# Antibody Fv edits against an FMN-binding domain-containing protein

The starting design is an antibody Fv set against a helix and neighbouring strands of an FMN-binding domain-containing protein, possibly just one domain of it. All structures here are computed, and effects on binding are inferred from those models rather than measured. Numbering is sequential along each chain.

Target: MQVRVTLARGRLTAIAVLKGEHREGPSADALARLTKRALAAQNAKIDAVSGATYTSEGYRSSLQSALDRAGG

Starting design: VH: QVQLQQPGTELVNPGASLKMSCKTSGYTFTYSYMHWVKQTPGQGLEWIGAIYYRNGKTSYSQKFKGKATLTTDTSSSTAYMQLSSLTSEDSAVYYCARSKLRTLEYWGQGTSVTVSS VL: QIVLTQSPSSLAVSVGEKVTLSCKSSQSLFSEEFEINFLAWYQQKSGRSPKLLLHWASIRASGVPDRFTGSGSGTDFTLTISSVKAEDLAVYYCQQQHSRPYTFGGGTKLEIK

The two are predicted to dock like this:
């Protein structure tokens, strides 16, 4: 899984799963919930979505990698 | 409000090592870097290097490789810079600065280091 | 490493004047991944630590007055003070955060007549 972060106004403003990452049903819901949590927290230290452990871990790992690059 | 506390002055002998501290108080953001910056009197700012709190990884300007060593103690919210083999050229003000998304938003007041002969 | 060249090296102006400070980079500071220019401006008053004015070329830091504006992209950047006040006496530095080492410009000393 790859994510792209958008930075504006000195903060993280958007997180997109890159082209080729198509999820429907539970995975799509999990990605939306994880995105809401990450934007609120301004980091990747977010709770996993129950019933979507694989998706949650992939998202957190990919987001952490993008944030590491954004921080320096 | 985030604040960075540095010792004000250090007087040291040539050839010695000096380990200076930078303590963060207030809100702590673990996904940030601590940067260190040298300023000689009447001259500009030089970036020494940075350390990432999350994983302890360091990056140094080539000029300061072997001169400066950056460490952290996350339990005390303190970053350290050690300068080795001090000479008069190391006499300067040394700032710590904490970044969020690469920008040096919070600065310490600086440690004035004088290397006497 | 990326070299930042600031101009002028110093200038003196009267209160109320408009001031334009230049920072030119030896390489583009535009990040394709993040779609921003990694350039910051700092103000340093005598005897004090640097203070962040602007980051990402044009974003004012919290508490920075509207008279400070940043512009430019790629290799050419400008700090503008629309109406200088006596309290703006300082040295102004640019810094790039595009590629390590995160180098600074040589500074511009602003004096008030």
């Amino acid at each position: 899984m790859q994510v792209r972060v958008t930075l504006a106004r000195g903060r993280l403003t958007a997180i997109a799963v890159l082209k080729g990452e198509h999820r429907e049903g539970p995975s799509a819901d999990a990605l939306a919930r994880l995105t809401k949590r990450a934007l609120a927290a301004q980091n990747a230290k977010i709770d996993a979505v129950s019933g979507a452990t694989y998706t949650s871990e992939g998202y957190r790992s990919s987001l952490q990698s993008a944030l590491d690059r954004a921080g320096g | 409000q985030v604040q960075l506390q540095q010792p004000g002055t250090e007087l040291v002998n040539p050839g010695a090592s000096l380990k200076m501290s930078c303590k963060t108080s207030g809100y702590t953001f673990t996904y940030s870097y601590m940067h260190w910056v040298k300023q000689t009197p009447g001259q500009g700012l030089e970036w020494i290097g940075a350390i990432y709190y999350r994983n302890g990884k360091t990056s140094y300007s080539q000029k300061f490789k072997g001169k400066a060593t950056l460490t952290t103690d996350t339990s005390s919210s303190t970053a350290y810079m050690q300068l080795s083999s001090l000479t008069s050229e190391d006499s300067a003000v040394y700032y710590c600065a904490r970044s969020k998304l690469r920008t040096l938003e919070y600065w310490g007041q600086g440690t004035s280091v004088t290397v006497s002969s | 490493q990326i070299v930042l060249t600031q101009s002028p090296s110093s200038l003196a102006v009267s209160v109320g004047e408009k001031v334009t400070l230049s920072c030119k980079s030896s390489q583009s500071l535009f990040s394709e991944e993040f779609e921003i220019n990694f350039l910051a401006w700092y103000q340093q008053k005598s005897g004090r630590s640097p203070k962040l004015l602007l980051h990402w070329a044009s974003i004012r830091a919290s508490g920075v007055p509207d008279r400070f504006t940043g512009s430019g992209s790629g290799t050419d950047f400008t700090l503008t003070i629309s109406s200088v006040k006596a309290e703006d006496l300082a040295v102004y530095y640019c810094q790039q955060q595009h590629s390590r080492p995160y180098t600074f410009g040589g500074g511009t000393k602003l004096e008030i007549k």

The heavy chain follows the target helix: Tyr31 meets Asn43 and Gln64, Tyr52 and Arg54 engage Asp68, and Tyr33, Leu101 and Arg102 surround the helix end. Light Glu33 and Glu35 pair with target Arg69 and Arg4, while light Phe34 and Trp56 cover the strand around target Leu7. Light Arg100 and Tyr102 hydrogen-bond to the backbone of the target's last residue, Gly72.

Each trial is compared with the reference, the best design so far.

## 1. Light F34S/I36V

The predicted affinity conferred by light F34S/I36V trails that of the reference. Phe34 in CDR-L1 lies against target Val5, Leu7, Arg69 and Ala70, while Ile36 only grazes Leu7. The variant cannot be placed reliably, perhaps because small, polar serine leaves this largely nonpolar patch uncovered.

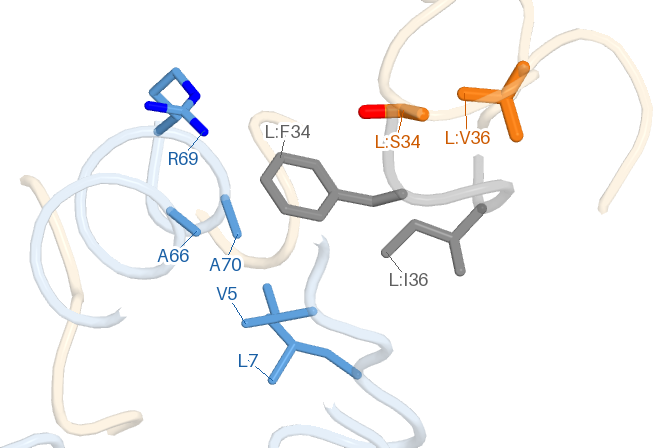
Light F34S/I36V near target Val5, Leu7, Arg69 and Ala70, with old side chains gray, new ones orange and target residues blue. Throughout, dashed lines are the polar contacts of just the one model drawn; the text follows the consensus of the predictions, so the two can differ.

## 2. Heavy Y31M/L101Y

Heavy Y31M/L101Y renders the binder far more potent at binding the target in the prediction. In CDR-H3, Leu101 touches only target Ala70, whereas Tyr101 also reaches Leu7 and Gly10, bridging helix and strand. In CDR-H1, Met31 keeps target Asn43 and trades the hydrogen bond to Gln64 for contact with Leu67. Light Ile36 takes over from Phe34 against target Leu7.

Better nonpolar coverage plausibly explains the gain, though neither edit is tested alone. Both carry forward.

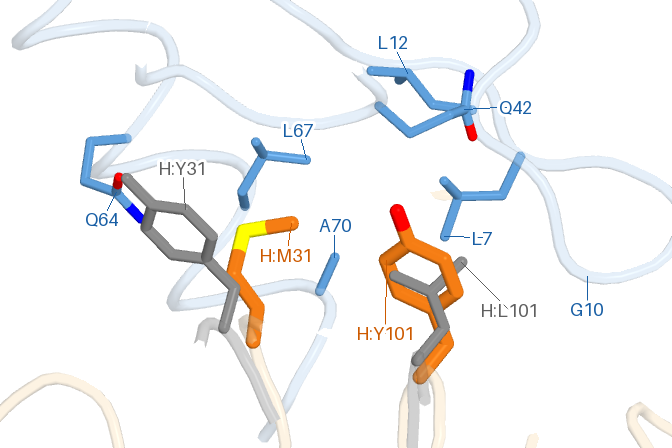
Heavy Y31M/L101Y with target Leu7, Gly10, Gln64, Leu67 and Ala70.

## 3. Heavy Y101L and light E33Q

Relative to the reference, heavy Y101L with light E33Q makes the modelled interaction much weaker. The edits remove the ring bridging target Leu7 and Ala70 and the charge that pairs with target Arg69. No dependable binding arrangement emerges, and either loss could be responsible.

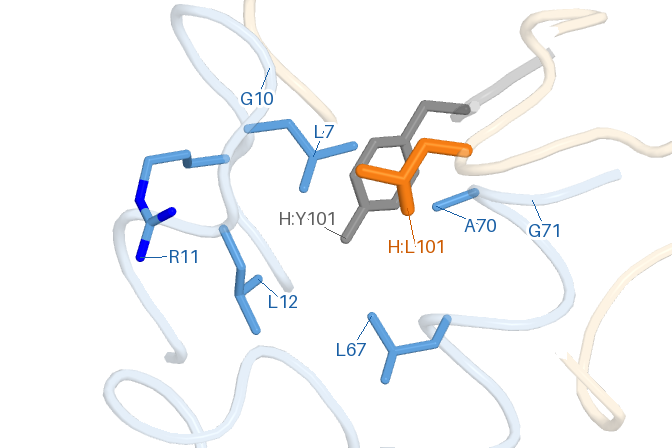
Heavy Y101L with target Leu7, Gly10 and Ala70.

## 4. Heavy Y33G and light F34Y

Heavy Y33G with light F34Y is predicted to be strongly destabilizing for binding. Glycine removes the side chain covering target Gly71 and Gly72, and tyrosine adds a hydroxyl where Phe34 meets target Val5, Arg69 and Ala70. A gap or a poorly accommodated polar group could hurt, but the model is too uncertain to tell.

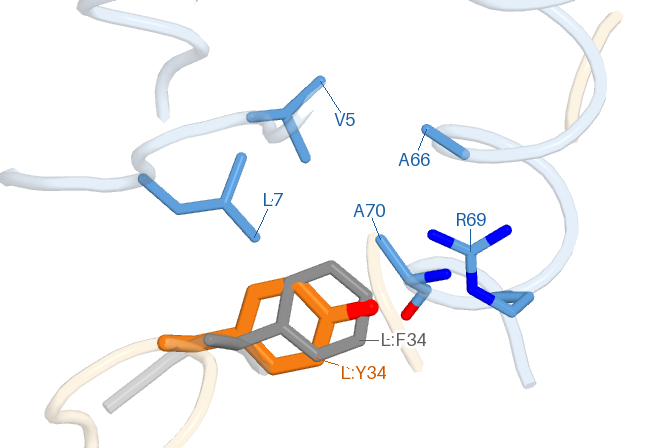
Light F34Y with target Val5, Arg69 and Ala70.

## 5. Heavy Y33H and light H98D

The computed affinity conferred by heavy Y33H with light H98D exceeds that of the reference. His33 gives up tyrosine's contact with target Gly72 but stays against Gly71 and hydrogen-bonds to its backbone. A compact polar ring may suit the free carbonyls at a helix end. Light position 98, in CDR-L3, has no consistent target contact either way, although an indirect contribution is possible. Both edits are kept.

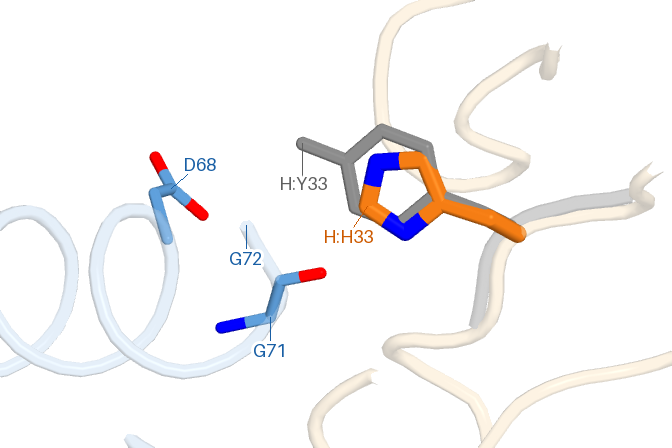
Heavy Y33H with target Asp68, Gly71 and Gly72.

## 6. Heavy Y101N and light E35N

Heavy Y101N with light E35N renders the binder much less potent at binding, as modelled. Asn101 loses target Leu7, Gly10 and Ala70 and merely brushes Gly71, and heavy His33 no longer rests against Gly71. Light Glu35 has only a faint contact with target Arg4 to lose here, so the missing ring is the likelier cause.

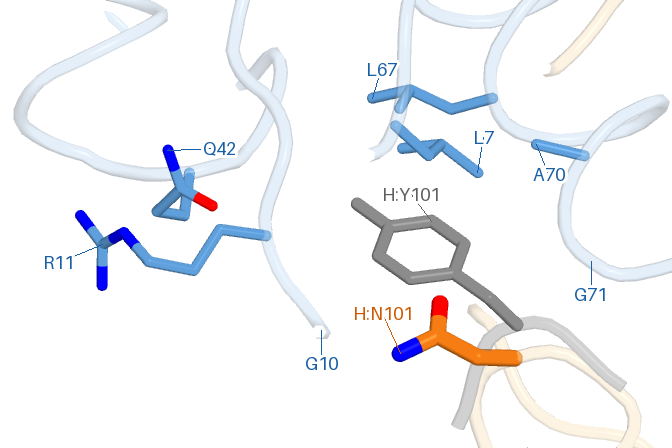
Heavy Y101N with target Leu7, Gly10, Ala70 and Gly71.

## 7. Light H55Q/I59T

Relative to the reference, light H55Q/I59T makes the predicted interaction stronger. In CDR-L2, Thr59 settles against target Arg9, which Ile59 only skims in the reference. A smaller, polar side chain may fit better beside this charged loop residue. Framework position 55 stays in marginal contact with target Gly10, so the contacts say little about its share. Both edits carry forward.

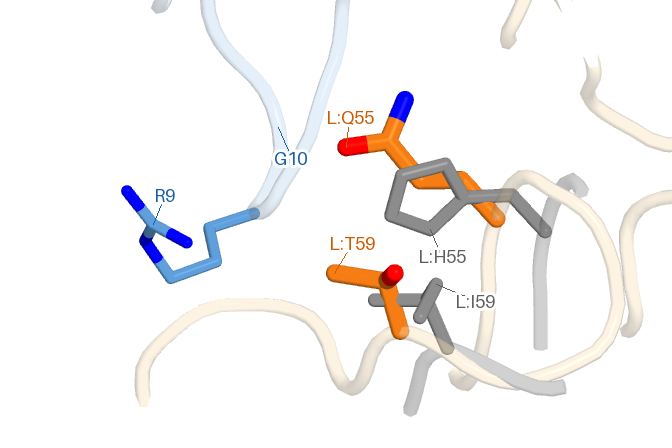
Light H55Q/I59T with target Arg9 and Gly10.

## 8. Heavy Y52S/R102K

Heavy Y52S/R102K is computed to destabilize binding severely. Ser52 in CDR-H2 loses tyrosine's hydrogen bond and packing with target Asp68. Lys102 keeps arginine's hydrogen bond to the target Arg69 backbone, but loses the one to Ala70 and the contact with Gly72. Heavy Met31 also leaves target Leu67, while heavy Tyr101 picks up Gly72. Serine is probably too short, and lysine may be unable to reproduce arginine's broad spread of hydrogen-bond donors.

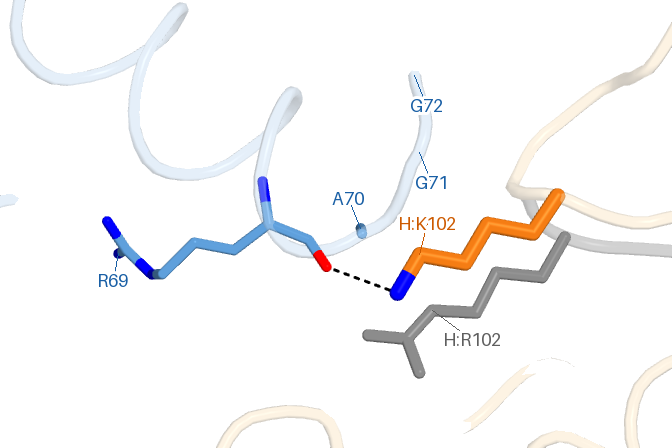
Heavy R102K with target Arg69, Ala70, Gly71 and Gly72.

## 9. Heavy Y101F/R102T

The expected affinity conferred by heavy Y101F/R102T falls far below that of the reference, where Tyr101 now touches target Leu7, Arg11 and Ala70. The variant has no trustworthy placement. Phenylalanine preserves the ring, while threonine lacks arginine's charge and reach toward the helix end. That points to position 102, without excluding a role for the tyrosine hydroxyl.

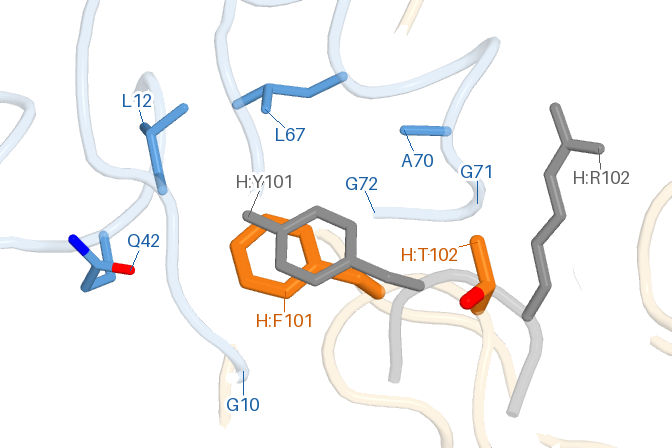
Heavy Y101F/R102T with target Gly10, Ala70, Gly71 and Gly72.

## 10. Heavy Y101P and light F34S

Heavy Y101P with light F34S is predicted to leave the binder far less potent at binding. Both rings spanning the target's strand and Ala70 are removed, and proline may also distort CDR-H3. The model finds no convincing way to dock the variant.

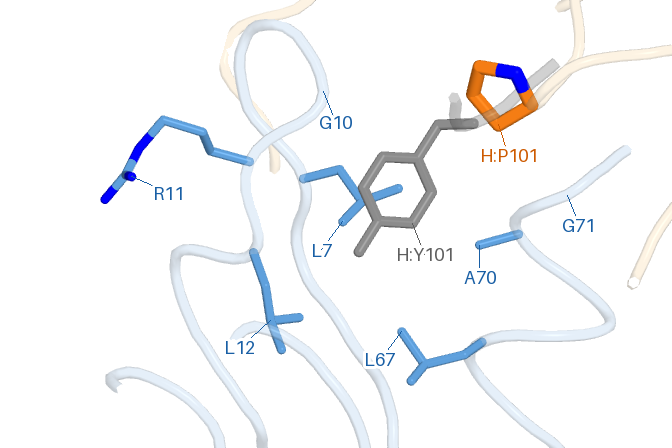
Heavy Y101P with target Leu7, Arg11 and Ala70.

## 11. Heavy Y52M/Y101R

Relative to the reference, heavy Y52M/Y101R makes the computed interaction much weaker. Met52 still touches target Asp68 but loses the hydrogen bond. Arg101 keeps target Leu7 and loses Arg11 and Ala70, while neighbouring heavy Arg102 loses its bond to the Ala70 backbone and its contact with Gly71. Length alone seems not to replace the tyrosines, and positive charge may sit poorly near target Arg11.

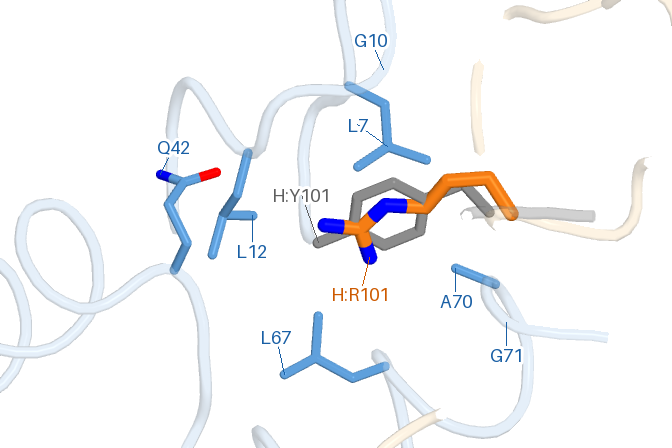
Heavy Y101R with target Leu7, Gly10, Ala70 and Gly71.

## 12. Heavy R54Y and light Q55H

Heavy R54Y with light Q55H destabilizes binding in the prediction. Tyr54 in CDR-H2 keeps arginine's contact with target Gln64 but cannot form its salt bridge with Asp68. This is the clearest loss, although restoring light His55, still only grazing target Gly10, may contribute.

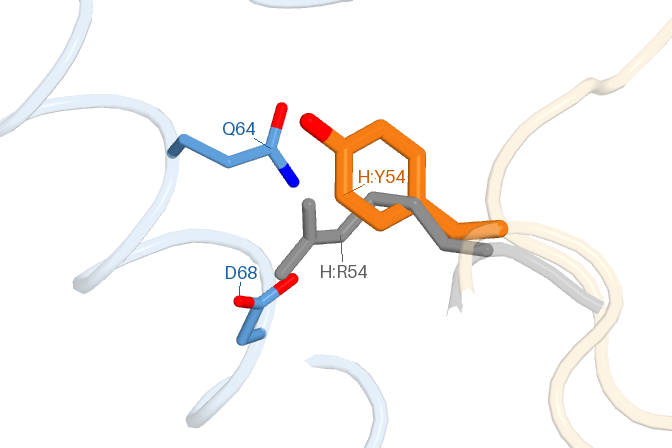
Heavy R54Y with target Gln64 and Asp68.

## 13. Heavy Y101T/R102N

The modelled affinity conferred by heavy Y101T/R102N trails the reference by a wide margin. The variant's placement is unresolved. Both replacements are short and polar, and probably cannot span target Leu7 and Ala70 or reach the backbone at the helix end.

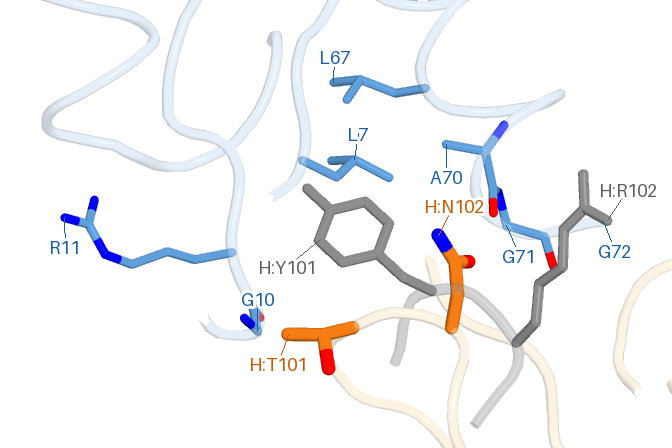
Heavy Y101T/R102N laid onto the earlier design's pose, with target Leu7, Arg11, Ala70 and Gly72.

## 14. Light E35L/Y102F

Light E35L/Y102F leaves the binder's predicted binding potency about the same. Leu35 loses the salt bridge to target Arg4, while position 102 only brushes target Gly72 with either ring. Unless the edits offset each other, that salt bridge and the hydroxyl contribute little. The reference is unchanged.

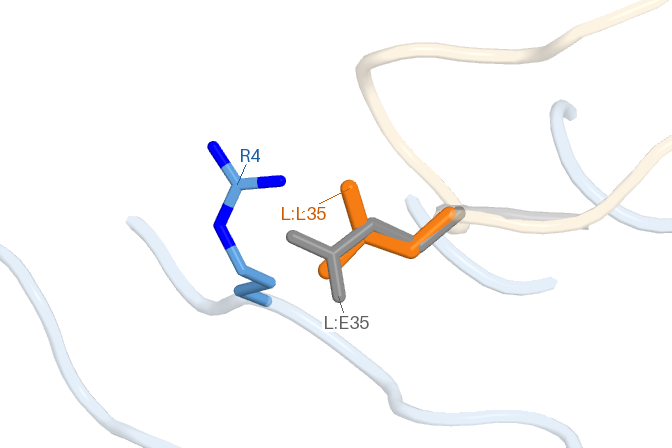
Light E35L with target Arg4.

## 15. Light F38Y/W56S

Relative to the reference, light F38Y/W56S makes the predicted interaction far weaker. Trp56 covers target Leu7, Ala8 and Gly10, while Phe38 has no regular target contact. The variant binds in a different orientation, with Tyr38 hydrogen-bonding to target Asp29 and the Ser56 backbone to target Lys36. Losing the broad tryptophan ring may release the original site, and the new contacts do not appear to compensate.

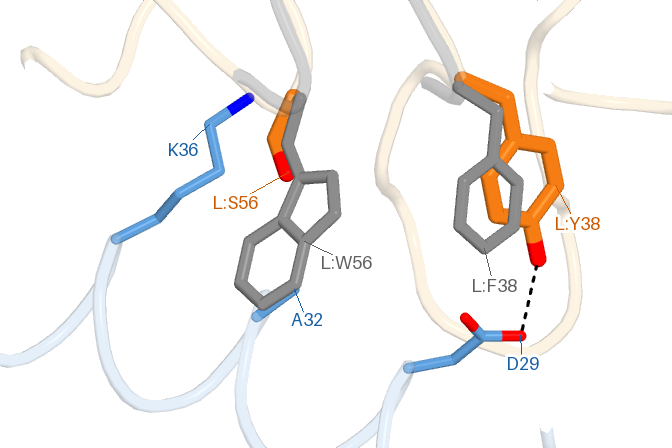
Light F38Y/W56S with target Asp29, Ala32 and Lys36, the old binder laid onto the new pose.

## The best design and what the target favors

The best design comes from trial 7 and carries heavy Y31M/Y33H/L101Y and light H55Q/I59T/H98D. It is predicted to bind far better than the start, with moderate confidence in the interface.

Final design: VH: QVQLQQPGTELVNPGASLKMSCKTSGYTFTMSHMHWVKQTPGQGLEWIGAIYYRNGKTSYSQKFKGKATLTTDTSSSTAYMQLSSLTSEDSAVYYCARSKYRTLEYWGQGTSVTVSS VL: QIVLTQSPSSLAVSVGEKVTLSCKSSQSLFSEEFEINFLAWYQQKSGRSPKLLLQWASTRASGVPDRFTGSGSGTDFTLTISSVKAEDLAVYYCQQQDSRPYTFGGGTKLEIK

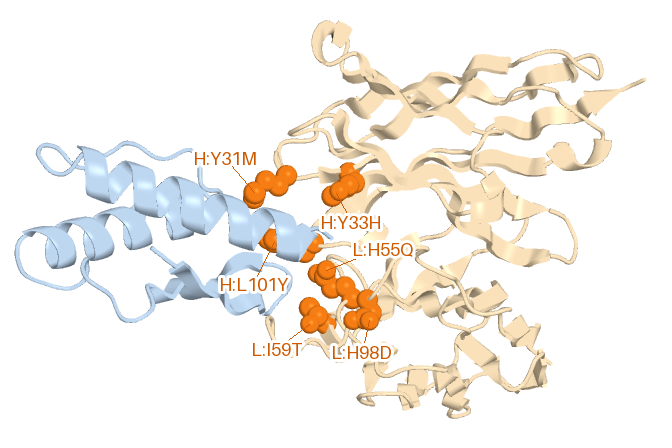
The whole final complex, with the target pale blue, the binder pale orange and side chains that differ from the start as orange spheres.

Every trial pairs edits, so individual preferences remain inferences. The predictions favor large rings over the surface around target Val5, Leu7 and Ala70: heavy Tyr101, light Phe34 and light Trp56. At the helix end they favor backbone hydrogen-bond donors, chiefly heavy Arg102, with heavy His33 against target Gly71 and light Arg100 bonded to Gly72.

Target Asp68 appears best served by both a hydrogen bond from heavy Tyr52 and a salt bridge from heavy Arg54. The favored design also keeps light Glu33 opposite target Arg69, nonpolar heavy Met31 beside Leu67 and small, polar light Thr59 against Arg9. Light positions 35 and 102 look tolerant.

The predictions disfavor replacing the central rings with small side chains, substituting heavy Tyr101 or Arg102, and giving up the polar contacts to target Asp68.